Scientist: The site on this DUF5071 domain-containing protein from Betaproteobacteria mixes acidic side chains with small alanines and a few aromatic and polar groups, spread over helices and loops. How does an antibody Fv cover such a surface when its charged groups are already well solvated by water?

The target is: MTSIVPSDKFDVAAAQRAAVADWDHLRPVATPLLAWVQDANWPVAAVLAPALASVGAPLAPFIDRILVGNDETWKYHLLEAVVARSPALIHLLRPVLERIAFDPTPSESAEEVDQVARSLLAQ

The starting Fv is: VH: EVQLVQSGAEVKKPGASVKVSCKASGYTFTHRWMHWVRQAPGQGLEWIGGIFPGDGDTYYRRKFQGRVTMTADTSTSTVYMELSSLRSEDTAVYYCARAHRPGSRWDVHLAYWGQGTLVTVSS VL: DVQVTQSPSSLSASVGDRVTITCRSSQSIKNPFGNDVLSWYLHKPGKAPQLLIYDASRRASGVPDRFSGSGSGTDFTLTISSLQPEDFATYYCLQGYKGVATFGQGTKVEIK

Colleague: Nothing here is measured in a lab: the structures are predicted, and each effect is judged from the modelled interface. HC and LC mark the binder's heavy and light chains, numbered sequentially rather than by an antibody scheme. Each candidate is built on and compared with the reference, the best design so far.

Scientist: What does HC H31N do in CDR-H1?

Colleague: Computed binding goes down. HC His31 hydrogen-bonds to target Glu111, and asparagine keeps that bond while resting against the glutamate. HC Arg32 even gains a salt bridge to target Glu111, and HC Ser104 a hydrogen bond to target Asn41, so the contacts don't explain the loss.

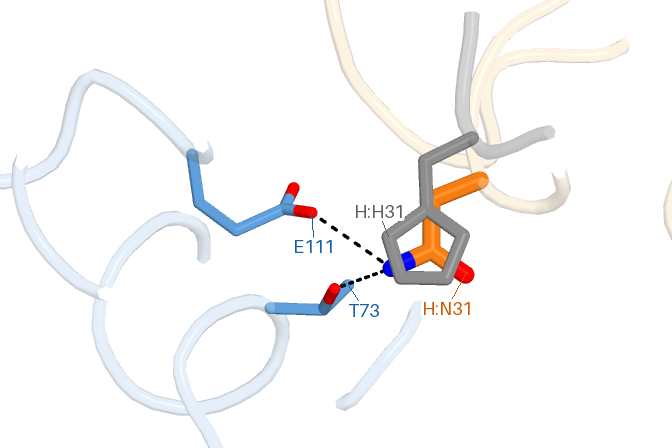
HC H31N near target Thr73 and Glu111, with the old side chain gray, the new one orange and target residues blue. The close-ups each come from a single predicted structure, whose polar contacts are dashed; the discussion ignores those that don't recur across predictions.

Scientist: And HC R98Y, at the base of CDR-H3?

Colleague: It is expected to be a much weaker binder. HC Arg98 forms a salt bridge with target Glu112, which neutral tyrosine cannot reproduce. That is a likely cause, though the candidate has no reliable placement on the target to inspect.

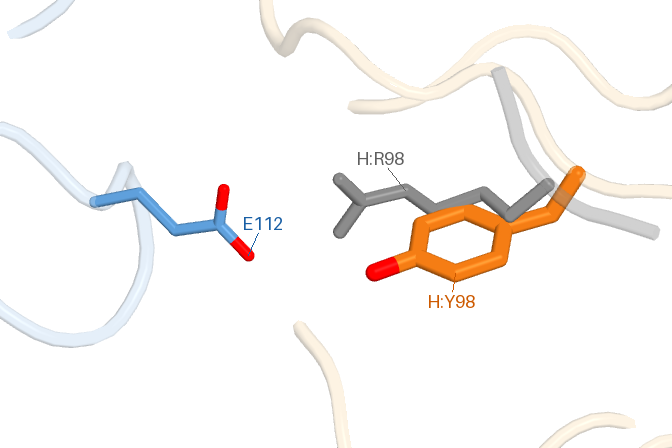
HC R98Y beside target Glu112.

Scientist: What about HC R32H/H100K?

Colleague: Computed binding falls sharply, and the pose becomes uncertain. In the reference, HC Arg32 hydrogen-bonds to the backbone of target Glu111 and pairs with the charge of Glu112, while HC His100 only grazes target Tyr76 and Glu112. Losing the arginine is the natural suspect, but the two replacements aren't separated.

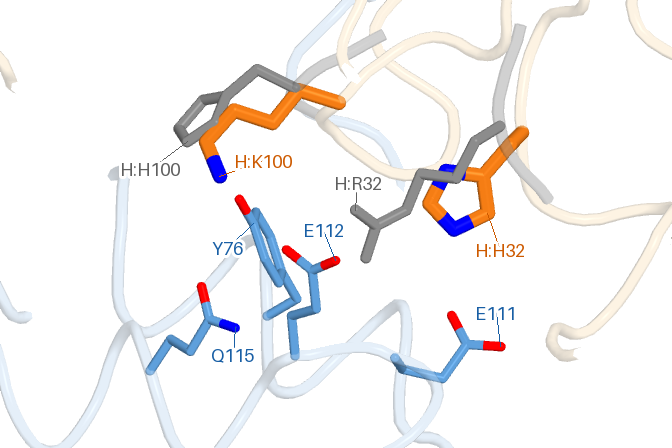
HC R32H/H100K with target Tyr76, Glu111, Glu112 and Gln115.

Scientist: How does LC F33K fare in CDR-L1?

Colleague: Predicted binding is about level, so the reference stays. LC Phe33 lies against target Ala40, Ala45, Ala46 and Ala49. Lysine still reaches Ala40 and Ala46, keeps the hydrogen bond from its backbone to target Arg85, and adds one to target Asn41. HC His31 and Pro102 also pick up target Thr73. These gains may offset the lost nonpolar contact.

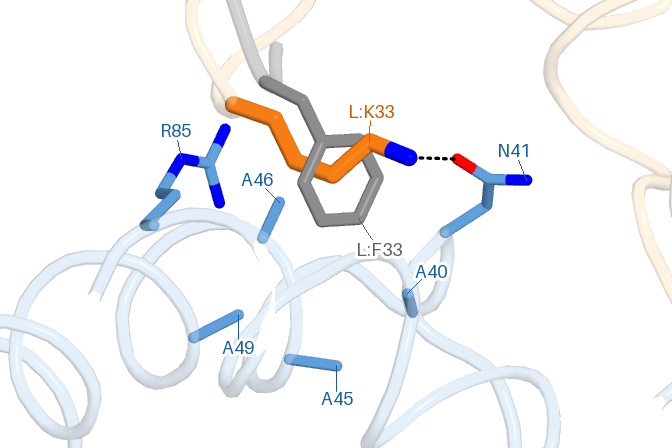
LC F33K among target Ala40, Asn41, Ala45, Ala46, Ala49 and Arg85.

Scientist: What happens with HC H31N/R32K?

Colleague: Computed binding goes far down. Both original residues hydrogen-bond to target Glu111, and no dependable pose shows what replaces those bonds. HC H31N alone costs less, which points to R32K, at least in this pairing. Lysine keeps the charge but may lack the reach and hydrogen-bonding geometry of arginine's guanidinium group.

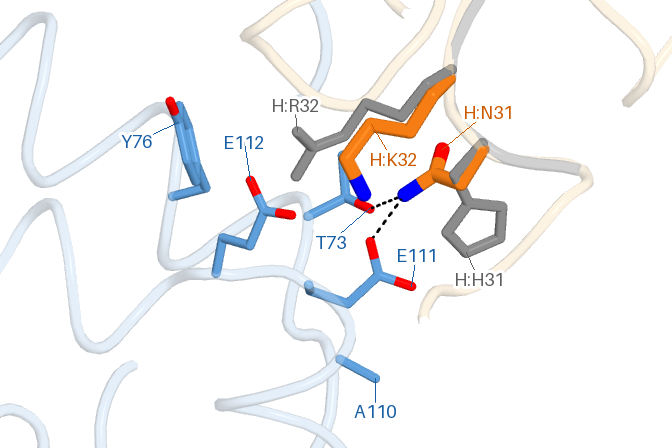
HC H31N/R32K with target Thr73, Tyr76, Ala110, Glu111 and Glu112.

Scientist: And HC R32Y/W106S?

Colleague: A much weaker binder is expected, with no trustworthy docking. The candidate gives up both the salt bridge from HC Arg32 to target Glu112 and the broad ring that HC Trp106 lays against target Asn41. Either loss could matter.

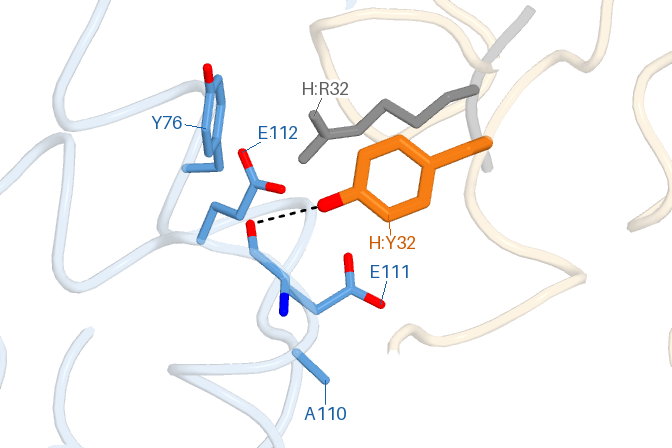
HC R32Y near target Tyr76, Ala110, Glu111 and Glu112.

Scientist: What does HC P102N do within CDR-H3?

Colleague: It lowers computed binding greatly. HC Pro102 sits against the ring of target Tyr76, and proline also restricts the backbone. A flexible, polar asparagine may sacrifice both contact and loop shape, although its own position can't be predicted with confidence.

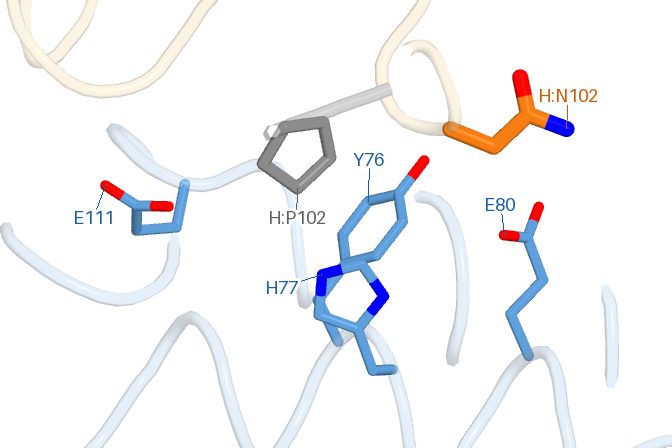
HC P102N laid onto the earlier design's pose, with target Tyr76, Glu80, Glu111 and His77.

Scientist: How about HC R101V/G103S?

Colleague: Computed binding drops steeply, and the complex is left uncertain. HC Arg101 lies along target Glu80 and forms a salt bridge with it, while the HC Gly103 backbone hydrogen-bonds to target Asn41. Short, uncharged valine cannot supply that bridge, but serine may share the blame.

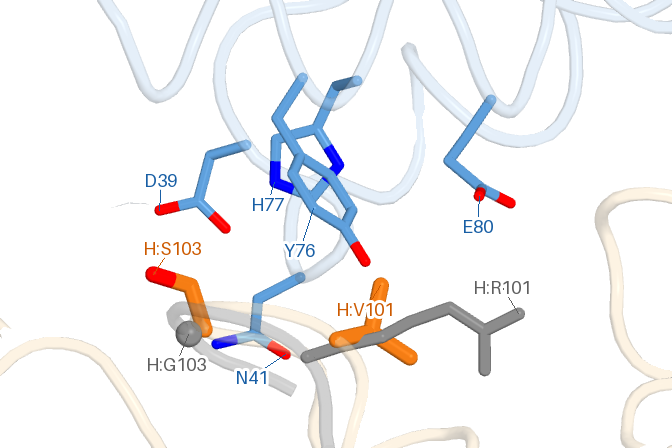
HC R101V/G103S with target Asp39, Asn41, Tyr76, His77 and Glu80.

Scientist: What comes of HC G103R/S104R?

Colleague: Little changes in predicted binding. HC Arg103 keeps glycine's backbone bond to target Asn41 and, along with HC Pro102, now touches target Thr73. HC Arg104 leans on target Ala40, where serine only brushed Asn41. Neither arginine finds a salt bridge, which suggests that positive charge needs a well-placed partner to help.

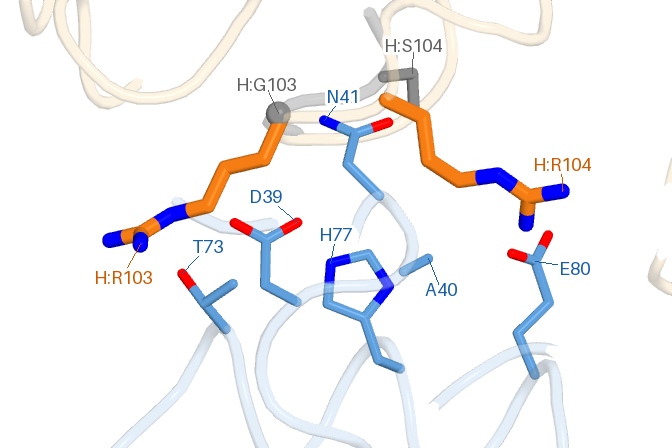
HC G103R/S104R near target Asp39, Ala40, Asn41 and Thr73.

Scientist: And HC Y112S, at the end of CDR-H3?

Colleague: Computed binding holds roughly steady, and the starting design remains the reference. HC Tyr112 only skims target Glu112 and Gln115, and serine makes no lasting contact, while HC His31 gains a hydrogen bond to target Thr73. The ring appears to contribute little.

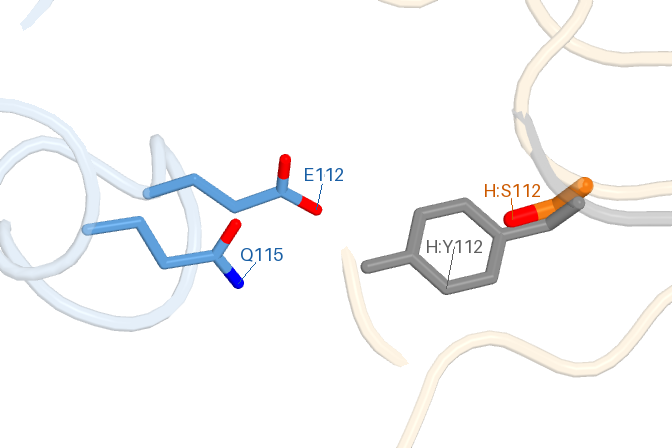
HC Y112S with target Glu112 and Gln115.

Scientist: What about HC G103N/Y112H?

Colleague: This is expected to be a stronger binder, and it becomes the reference with both replacements. HC Asn103 retains the backbone bond to target Asn41, and its amide adds hydrogen bonds to target Asp39 and Asn41, which glycine has no side chain to make. HC His112 has only a glancing contact with target Glu112. The new bonds are a plausible explanation, but asparagine isn't tested alone.

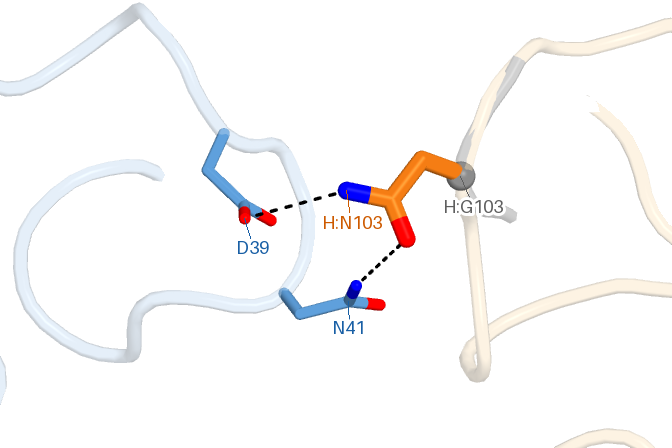
HC G103N beside target Asp39 and Asn41.

Scientist: How does HC P102Y compare with that reference?

Colleague: Computed binding goes down. HC Pro102 here contacts target Tyr76 and His77. Tyrosine keeps both and adds Thr73, yet HC Asn103 loses its hydrogen bond to target Asp39. Replacing proline may shift the loop enough to outweigh the wider contact.

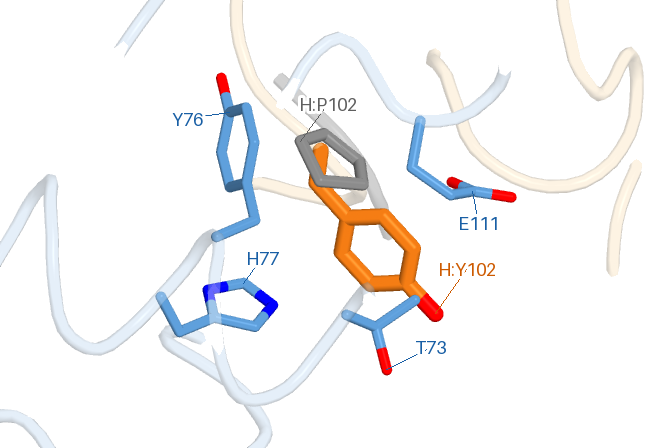
HC P102Y with target Thr73, Tyr76, His77 and Glu111.

Scientist: And HC R32L/H112Y?

Colleague: The prediction is a far weaker binder without a settled pose. In this reference, HC Arg32 hydrogen-bonds to the backbone of target Glu111, which leucine's side chain cannot do. HC position 112 has only marginal contact and returns to its original tyrosine, so leucine seems the likelier cause, though it isn't isolated.

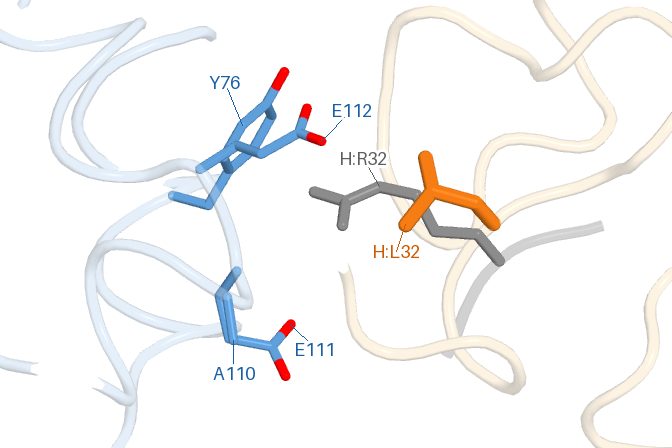
HC R32L near target Tyr76, Ala110, Glu111 and Glu112.

Scientist: What does HC Y27I do in CDR-H1?

Colleague: It weakens computed binding. Both tyrosine and isoleucine scarcely reach target Ala110. Elsewhere, HC His112 gains a hydrogen bond to target Glu112 and HC Asn103 loses one to target Asn41. The local contacts offer no explanation, so the effect may be indirect.

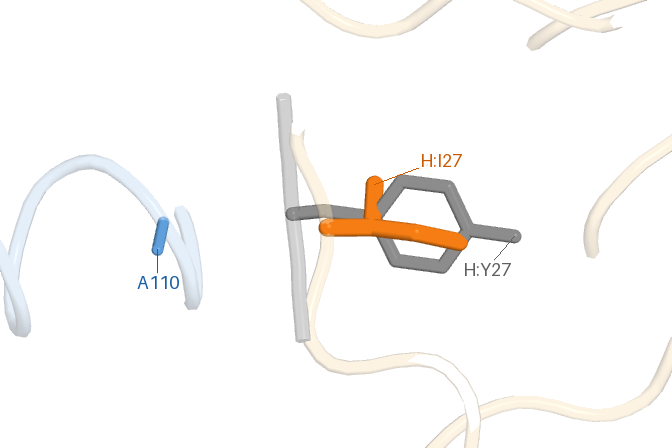
HC Y27I beside target Ala110.

Scientist: What happens with HC P102Y/R105L?

Colleague: Computed binding goes down by a wide margin. HC Tyr102 again contacts target Thr73, Tyr76 and His77, now with a bond from its backbone to Tyr76, and HC Asn103 again loses target Asp39. HC Leu105 preserves arginine's backbone bond and close contact with target Asn41. Since this fares worse than P102Y alone, R105L seems to add a cost that those contacts don't show, perhaps lost positive charge near an acidic surface.

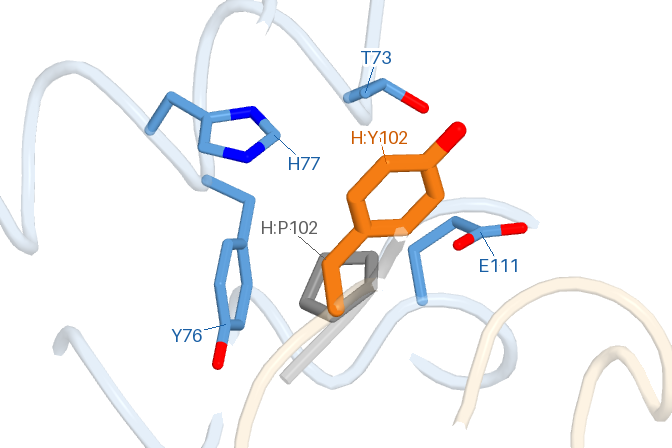
HC P102Y among target Thr73, Tyr76, His77 and Glu111.

Scientist: How about LC F33Y?

Colleague: Computed binding goes up, and this candidate becomes the reference. Like phenylalanine, LC Tyr33 covers target Ala40, Ala45, Ala46, Ala49 and Ala81 and bonds through its backbone to target Arg85. Its hydroxyl adds a hydrogen bond to the backbone of target Ala40. The gain probably comes from adding a polar bond while keeping the ring on the alanines, whereas lysine trades one for the other.

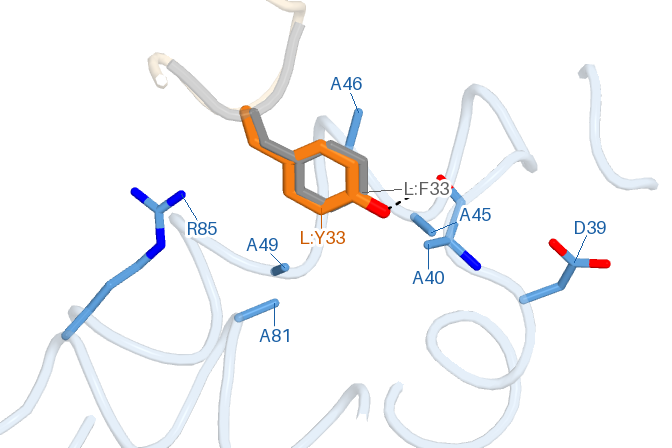
LC F33Y with target Ala40, Ala45, Ala46, Ala49, Ala81 and Arg85.

Scientist: And HC S104Y?

Colleague: Predicted binding is essentially unchanged, so it isn't carried forward. Tyrosine rests on target Ala40 and Asn41, where serine hardly met Asn41. However, HC Arg105 no longer nestles against Asn41, HC Trp106 loses its bond to the Ala40 backbone, and LC Asp55 comes near the like charge of target Glu80. Gains and losses may cancel.

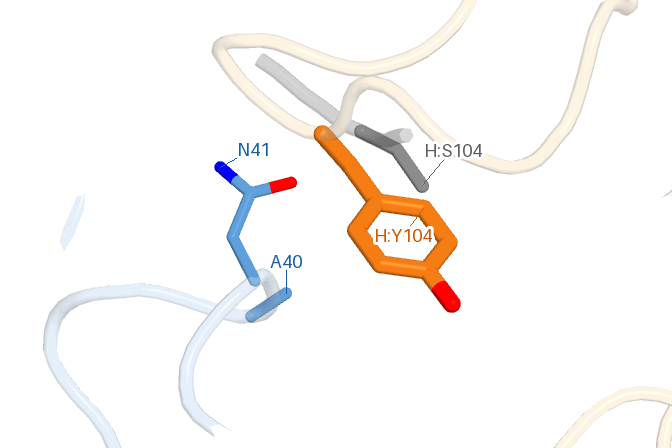
HC S104Y beside target Ala40 and Asn41.

Scientist: Which design comes out best overall?

Colleague: The one carrying HC G103N/Y112H and LC F33Y. It is expected to be a much stronger binder than the start, and its interface is predicted with confidence.

Its sequence is: VH: EVQLVQSGAEVKKPGASVKVSCKASGYTFTHRWMHWVRQAPGQGLEWIGGIFPGDGDTYYRRKFQGRVTMTADTSTSTVYMELSSLRSEDTAVYYCARAHRPNSRWDVHLAHWGQGTLVTVSS VL: DVQVTQSPSSLSASVGDRVTITCRSSQSIKNPYGNDVLSWYLHKPGKAPQLLIYDASRRASGVPDRFSGSGSGTDFTLTISSLQPEDFATYYCLQGYKGVATFGQGTKVEIK

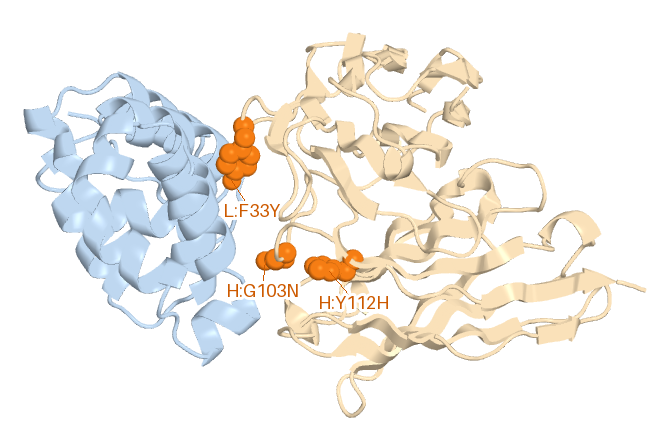
The whole final complex, with the target pale blue, the binder pale orange, and the side chains of HC G103N/Y112H and LC F33Y as orange spheres.

Scientist: So what does this target want from a binder?

Colleague: The predictions favor arginines placed against its glutamates: HC Arg32 and Arg98 at target Glu112, and HC Arg101 at target Glu80, with HC Thr28 and His31 hydrogen-bonding to target Glu111. They favor proline at HC 102 against target Tyr76. Around target Ala40 and Asn41, they favor the hydrogen bonds and close fit of HC Asn103, Arg105 and Trp106, though the gain with asparagine is seen only alongside HC His112. Over the target's alanine patch, they prefer a ring that can also donate a hydrogen bond, as LC Tyr33 does.

HC positions 104 and 112 look more tolerant. The predictions argue against removing the interface arginines, replacing HC Pro102 or His31, or assuming that a peripheral residue such as HC Tyr27 is free to change. Extra bulk or charge alone does not reliably raise computed binding. The favored candidates add hydrogen bonds while keeping the main contacts already there.